Side-chain changes in an antibody against a tyrocidine synthase carrier domain

The target was a carrier domain of tyrocidine synthase 2 from Brevibacillus parabrevis. Its binding site was a mostly helical surface with a few loop residues, and the binder was an antibody Fv. All structures and binding effects described here came from computation, and none was measured.

Target sequence: APQTELEQLLAGIWADVLGIKQVGTQDNFFELGGDSIKAIQVSTRLNASGWTLAMKELFQYPTIEEAALRVIPNS

Starting design: VH: QITLKESGPTLVKPTQTLTLTCTFSGFSLSTNNMLISWIRQPPGKALEWLASIFGDDHELYNPSLKSRLTVTKDTSKNQVVLTMTNMDPVDTATYYCARLDDPDREYWGQGTLVTVSS VL: DIQMTQSPSSLSTSVGDRVTITCRASQDVHRNFAWYQQKPGKAPKLLIYDASSLASGVASRFSGSGSGTDFTFTISSLQPEDVATYFCQQSSRGVPTFGQGTKLEIK

A model of the two together, with the target as the first chain:
């Protein structure tokens, strides 16, 4: 289960973009039906919430617990 | 208005390297929220995705062609460049660049036919 | 790679007829599935995305359905301007892949 505020935000965005009810923190975005287009949708919604996750980070660190460590605040 | 246009040679000899340029307007590759893709279509055959590049320079390649492909961008010129090595007659196709990141709307170039022949 | 098997390969029918084209993915692609129209000498045009959503500016006579591995594309009433090749695309796993197309002609 998501433990931090950022993990909860990511889990909500992923679930919405992927069209599923819940996302565990160790679930792999791409194994849940994510792709490069849905990754951009995640990034866009995250940016609207004040945070940035680079695409290379999501591809290299595709679980919520990994990705949350790579999220930075918008400038 | 968003447009994309492919440019480069239309005839290439076997073993040569193909370099194609996608010049686009009406948008800019930003640091994160955009991708440009290269797709080809051999005459009468299915489309085949080749490579994509994101605004943050992350690159994705078709694994079956990965050793032959390089995609780069020049944001100041609004260009994305595809390089494909060791061309063969089976690589004869129409090559497209496209912006595919919008789930309900896509923007494709007109395509350029590249013939690989002696 | 996920293979896309499209049926039929060609179809000849009359204006006003209902057209149905099917596509099967070799693995589960969830709803990461699209349908395209392509006229000779032109780039593909997106018609349906996410299996059943109509793309911007696309006529309502076009529709799609399905999830997982079996997908259907329908034209409810064929118009003369619908003569084209239609093909499916999955984008769920790794490499996006495309069906080989269905050529649609009018009798």
């Amino acid at each position: 289960a998501p433990q931090t505020e950022l993990e909860q935000l990511l889990a909500g965005i992923w679930a919405d973009v992927l069209g599923i009810k819940q996302v565990g923190t160790q679930d792999n975005f791409f194994e849940l039906g994510g792709d490069s287009i849905k990754a951009i949708q995640v990034s866009t919604r995250l940016n609207a919430s004040g945070w940035t996750l680079a695409m290379k980070e999501l591809f290299q660190y595709p679980t919520i617990e990994e990705a949350a460590l790579r999220v930075i605040p918008n400038s | 208005q968003i447009t994309l246009k492919e440019s480069g040679p239309t005839l290439v000899k076997p073993t040569q390297t193909l370099t194609l340029t996608c010049t686009f307007s009406g948008f800019s590759l930003s640091t994160n929220n955009m991708l440009i893709s290269w797709i080809r279509q051999p005459p009468g055959k299915a489309l085949e995705w080749l490579a994509s590049i994101f605004g943050d320079d992350h690159e994705l390649y078709n694994p079956s062609l990965k050793s032959r492909l390089t995609v780069t961008k020049d944001t100041s010129k609004n260009q994305v460049v595809l390089t494909m090595t060791n061309m063969d007659p089976v690589d004869t196709a129409t090559y497209y660049c496209a912006r595919l990141d919008d789930p309900d709307r896509e923007y494709w170039g007109q395509g350029t036919l590249v013939t690989v022949s002696s | 790679d996920i293979q896309m098997t499209q049926s039929p390969s060609s179809l000849s029918t009359s204006v006003g007829d209902r057209v149905t084209i099917t596509c099967r993915a070799s693995q589960d692609v969830h709803r990461n599935f699209a349908w395209y129209q392509q006229k000779p000498g032109k780039a593909p045009k997106l018609l349906i995305y996410d299996a059943s959503s109509l793309a911007s500016g696309v006529a309502s006579r076009f529709s799609g359905s399905g999830s997982g591995t079996d997908f259907t594309f329908t034209i409810s009433s064929l118009q003369p301007e619908d003569v084209a090749t239609y093909f499916c695309q999955q984008s769920s796993r790794g490499v996006p892949t495309f069906g080989q197309g269905t050529k649609l002609e009018i009798k």

Heavy and light chain residues carry the prefixes H: and L:, and target residues have none. Numbering is sequential along each chain.

At the start, H:L35 lay against I40, and H:F54 against S36, I40, M55 and F59, with H:D56, H:H58 and H:L60 around M55 and F59. The light chain met the stretch from L32 to K38, largely through polar contacts. Each mutant was made from, and compared with, the best design so far, called the parent.

The first mutant combined H:N33Q, H:L60V and L:N32H. H:N33 had grazed I40 and T44, H:L60 had rested on F59, and L:N32 had hydrogen-bonded to the G33 backbone. Predicted affinity fell. The antibody docked differently, with H:Q33 at N28, F30, F59 and P62, L:H32 at E57 and R70, and H:V60 without a steady partner. The original contacts may have helped fix its orientation.

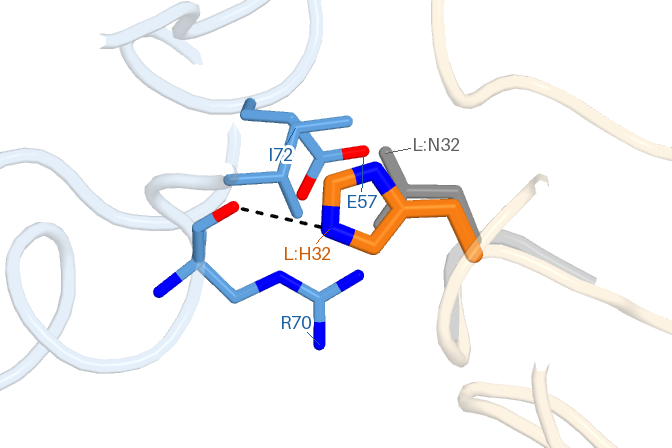
L:N32H near E57, R70 and I72, with the parent overlaid on the mutant's pose, the old side chain gray, the new one orange and target residues blue. These views use one predicted model apiece and draw its polar contacts as dashes; some don't hold up in repeat predictions, and the text doesn't count them.

H:H58W, H:D101M and L:D50Y came next. H:H58 had packed against M55, K56 and F59, H:D101 had brushed I37 and I40, and L:D50 had formed a salt bridge with K38. Predicted affinity fell sharply, and no reliable pose emerged. Losing the charge pair or crowding the site with tryptophan could have contributed.

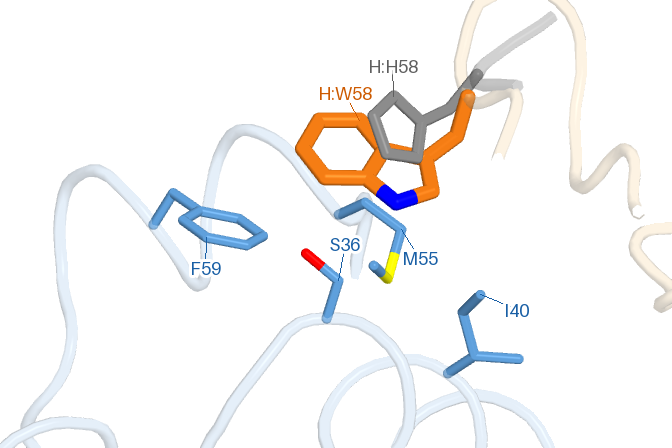
H:H58W with S36, I40, M55 and F59, the parent overlaid.

The third mutant carried H:N32D, L:N32K and L:S91H. H:N32 had just reached N47, while L:N32 and L:S91 had hydrogen-bonded to the G33 backbone and to D35, respectively. The result was a fall in predicted affinity. In an altered pose, H:D32 bonded to Q41 and paired with R45, L:K32 bonded to the F30 and G34 backbones, and L:H91 engaged D35 and S36. These bonds apparently did not make up for the original fit.

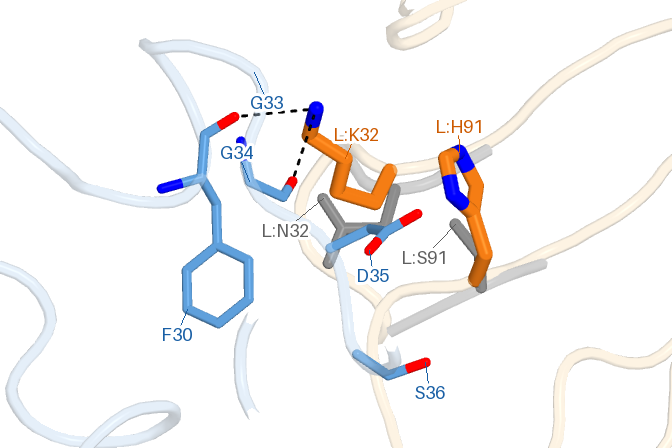
L:N32K and L:S91H with F30, G33, G34, D35 and S36, the parent overlaid.

H:I36V, H:E59K and L:S52R replaced residues that had no steady hold on the target. Predicted affinity fell. The new residues made no lasting contact either, yet the pose changed, so direct contacts did not explain the loss.

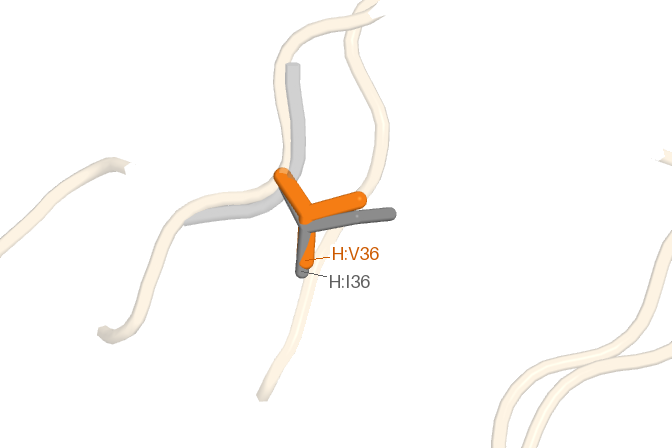
H:I36V with the parent overlaid and no target residue near enough to draw.

H:D102I and H:D104Y exchanged two aspartates in the third heavy-chain binding loop, neither in stable contact with the target. A steep fall in predicted affinity followed. The complex could not be modelled with confidence, which left the cause open.

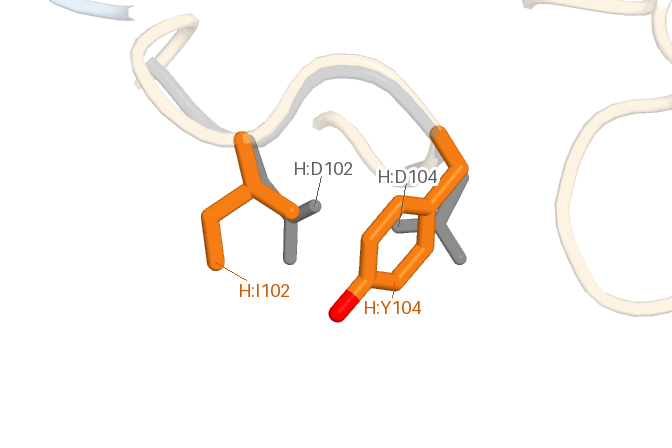
H:D102I and H:D104Y with the parent overlaid and no target residue in drawing range.

H:N32F was paired with H:D56M. The asparagine had skimmed N47, and the aspartate had lain against M55 and hydrogen-bonded to its backbone. Predicted affinity fell. H:F32 reached T44, H:D57 paired with K56, and H:P103 and L:S91 gained packing, but H:M56 lost touch with the target. Methionine could not reproduce the aspartate's bond, a plausible cost.

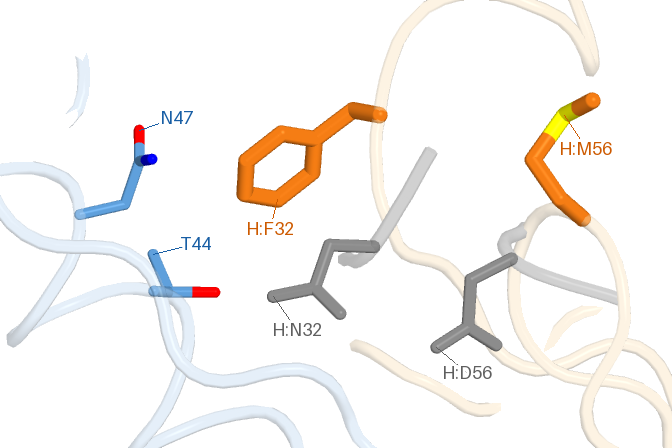
H:N32F and H:D56M with T44 and N47, the parent overlaid.

The seventh mutant joined H:L60H, H:P103V and L:S92N. H:L60 had leaned on F59, while H:P103 and L:S92 had only grazed Q41 and G34, respectively. Here predicted affinity fell, and the pose was uncertain. A polar histidine may have suited F59 less than leucine did, though that change was not isolated.

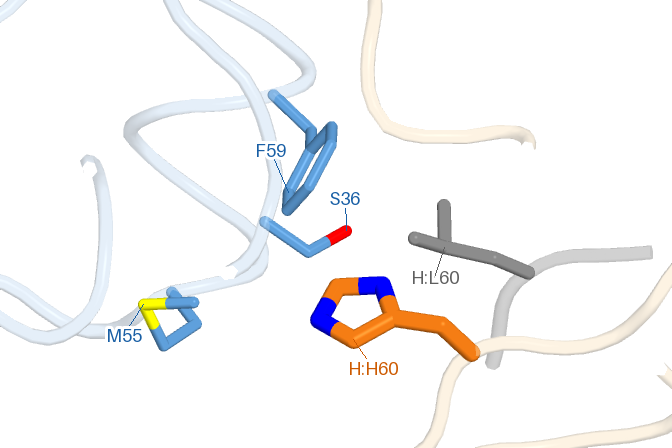
H:L60H with S36, M55 and F59.

H:N32V, H:L35Y and H:H58V altered, in turn, a faint contact with N47, packing against I40, and packing against M55, K56 and F59. This mutant fell below the parent in predicted affinity. H:Y35 covered S36 and I40, H:V32 had no steady partner, and some packing appeared elsewhere. However, H:V58 no longer reached F59 and H:F54 lost S36, suggesting that valine was too short and that tyrosine competed with its neighbor.

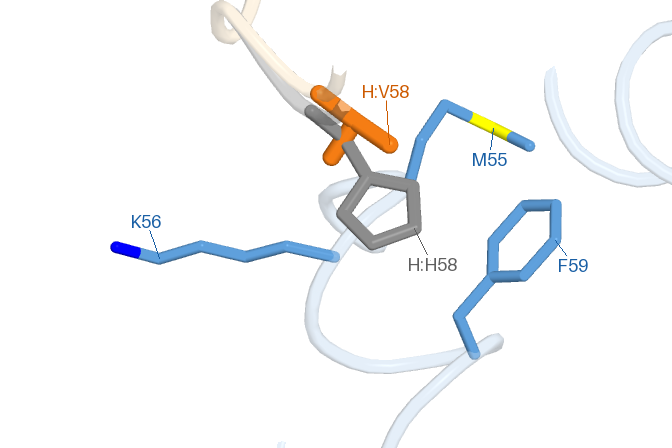
H:H58V with M55, K56 and F59.

Another mutant brought together H:N32T, H:D56W and H:L100V. H:D56 had held the M55 backbone, while H:N32 had lightly touched N47 and H:L100 had brushed I37. Predicted affinity fell. Neither H:T32 nor H:W56 made a stable contact, and H:V100 stayed marginal. H:D57 took over the bond to M55, perhaps an imperfect substitute, and L:H30 lost its packing against L32.

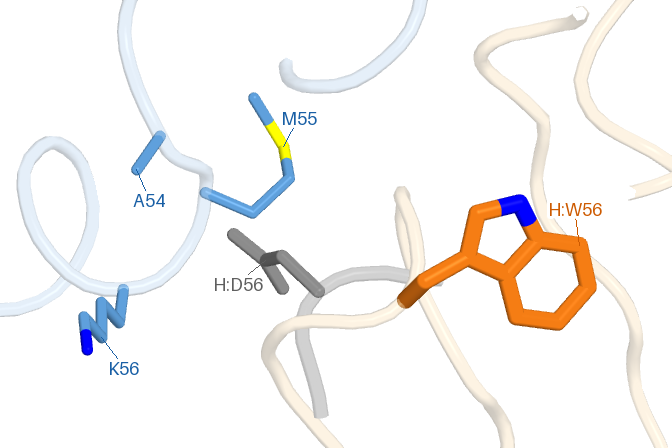
H:D56W with A54, M55 and K56.

H:D56L and H:H58K changed both the residue bonded to M55 and the ring lying on M55, K56 and F59. The pair produced a fall in predicted affinity. The antibody shifted, leaving H:L56 grazing S36 and H:K58 against S36 and I40. Loss of the backbone bond, or repulsion between the new lysine and K56, might have moved it.

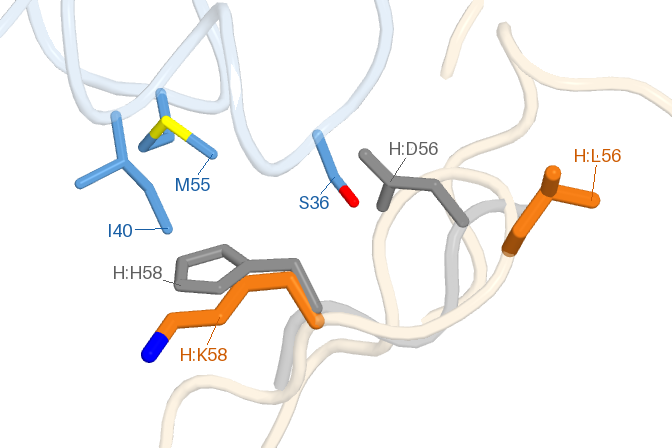
H:H58K and H:D56L with S36, I40 and M55, the parent overlaid.

The eleventh mutant carried H:N32V, H:N33H and H:H58E. The asparagines had made glancing contacts with N47, I40 and T44, and the histidine had covered M55, K56 and F59. Predicted affinity fell a long way. There was no dependable pose to inspect, but charged glutamate seemed a poor partner for methionine and phenylalanine.

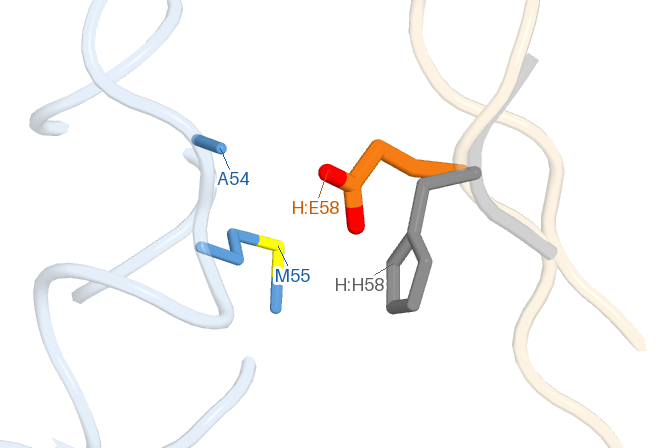
H:H58E with A54 and M55, the parent overlaid.

H:N32E and H:N33I replaced only those asparagines, at the fringe of N47, I40 and T44. The fall in predicted affinity was large. The antibody could not be placed reliably, and such faint original contacts offered no explanation.

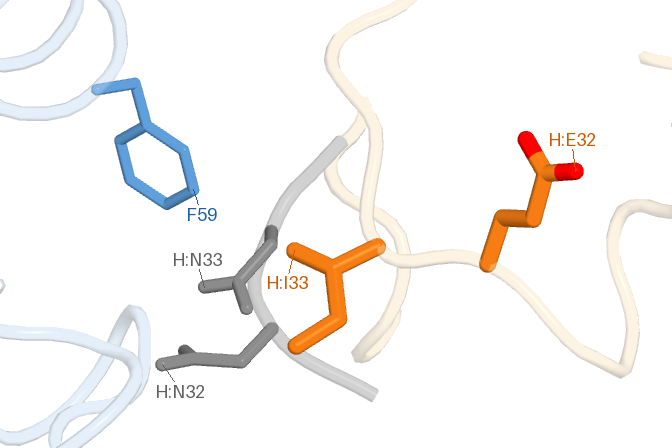
H:N33I and H:N32E with F59, the parent overlaid.

H:F54W and L:S91H enlarged the ring among S36, I40, M55 and F59 and the serine bonded to D35. Predicted affinity fell. Both new residues kept those partners, and contacts with Q41 and L18 appeared elsewhere, but H:D56 stopped packing against M55. The added bulk may have disturbed a close fit.

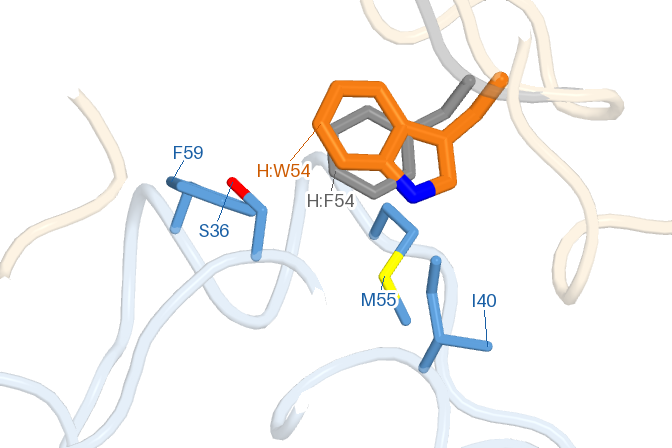
H:F54W with S36, I40, M55 and F59.

With the starting design still the parent, H:T31D, H:H58F and H:D102I were combined. Of the old residues, only H:H58 had steady contacts, with M55, K56 and F59. Predicted affinity rose sharply, and this mutant became the parent. H:F58 kept the same partners, H:D31 and H:I102 had no stable ones, and H:N33 gained a hydrogen bond to T44. Phenylalanine probably suited this greasy patch because it was less polar than histidine and only a little larger, although the credit could not be divided among the changes.

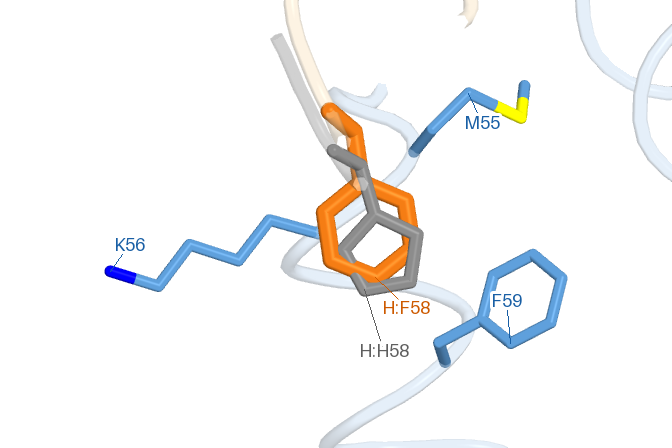
H:H58F with M55, K56 and F59.

H:M34F, H:L100M and H:D104Y followed. H:M34 had grazed I40, H:L100 had grazed I37, and H:D104 had no steady partner. Predicted affinity rose, and all three changes were carried forward. H:F34 and H:M100 remained marginal, but H:Y104 packed against I37 and hydrogen-bonded to K38, while H:I102 settled onto I40, Q41 and T44. This cover over the helix seemingly outweighed the loss of H:N33's bonds to S43 and N47 and of H:P103's contact with I37. H:D102I and H:D104Y had fared badly together in the starting design, so their effect appeared to depend on the surrounding sequence.

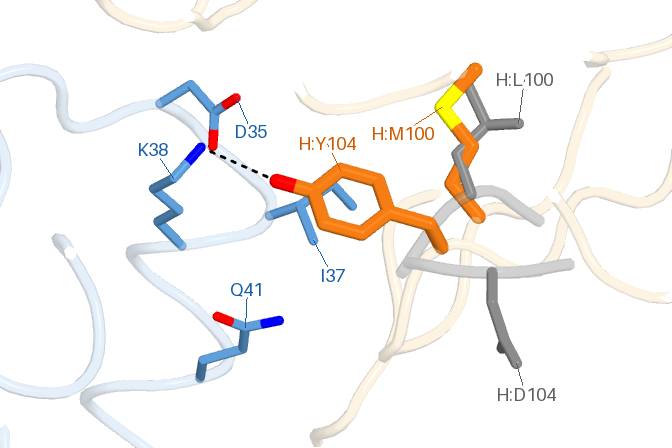
H:D104Y and H:L100M with D35, I37, K38 and Q41.

The next mutant paired H:I102D with L:R93Y. H:I102 had covered I40, Q41 and T44, and L:R93 had lain on F30 and shared a backbone hydrogen bond with G34. Predicted affinity held about level, and the parent was retained. H:D102 bonded to Q41, L:Y93 packed against F30 and E31 and bonded to E31, and H:N33 moved its bond from T44 to S43. New polar contacts may have balanced the lost nonpolar packing.

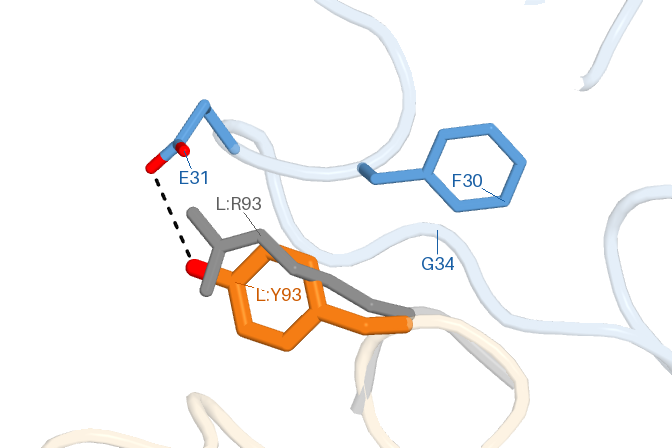
L:R93Y with F30, E31 and G34.

H:N33D and H:P103S replaced an asparagine hydrogen-bonded to T44 and a proline without a lasting contact. Predicted affinity rose slightly, and both changes were kept. H:D33 merely brushed I40 and H:S103 had no steady partner, but H:L35 now packed against S36, I37 and I40. The benefit was probably indirect, perhaps a small resettling of the loops.

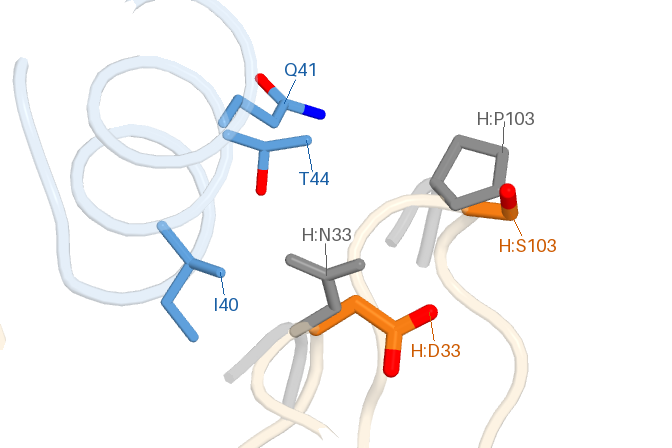
H:N33D and H:P103S with I40, Q41 and T44.

That mutant was the best of the series, with a confidently modelled interface and predicted affinity far above that of the start. It carried H:T31D, H:N33D, H:M34F, H:H58F, H:L100M, H:D102I, H:P103S and H:D104Y, with the light chain unchanged.

Final design: VH: QITLKESGPTLVKPTQTLTLTCTFSGFSLSDNDFLISWIRQPPGKALEWLASIFGDDFELYNPSLKSRLTVTKDTSKNQVVLTMTNMDPVDTATYYCARMDISYREYWGQGTLVTVSS VL: DIQMTQSPSSLSTSVGDRVTITCRASQDVHRNFAWYQQKPGKAPKLLIYDASSLASGVASRFSGSGSGTDFTFTISSLQPEDVATYFCQQSSRGVPTFGQGTKLEIK

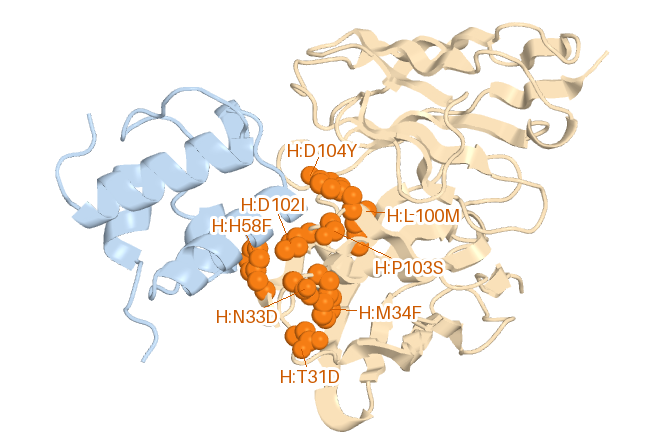
The whole final complex, with the target pale blue, the binder pale orange and side chains that differ from the start as orange spheres.

Overall, the predictions favored nonpolar heavy-chain residues over two adjoining patches. H:F54, H:F58 and H:L60 covered the surface around M55 and F59, while H:L35, H:M100, H:I102 and H:Y104 covered the helix bearing I37 and I40. Around them, the favored design kept short polar side chains: H:D56 for the M55 backbone, L:N32 for the G33 backbone, L:S91 for D35 and acidic L:D50 for K38. L:H30 and L:R93 added packing and backbone bonds between F30 and G34.

The predictions argued against hydrophobic replacements for H:D56, against valine, tryptophan or a charged residue in place of H:F58, and against enlarging H:F54 or L:S91. They also disfavored valine or histidine in place of H:L60, and changes to L:N32 or L:D50. Every mutant carried several changes, so each of these preferences remained an inference from combinations.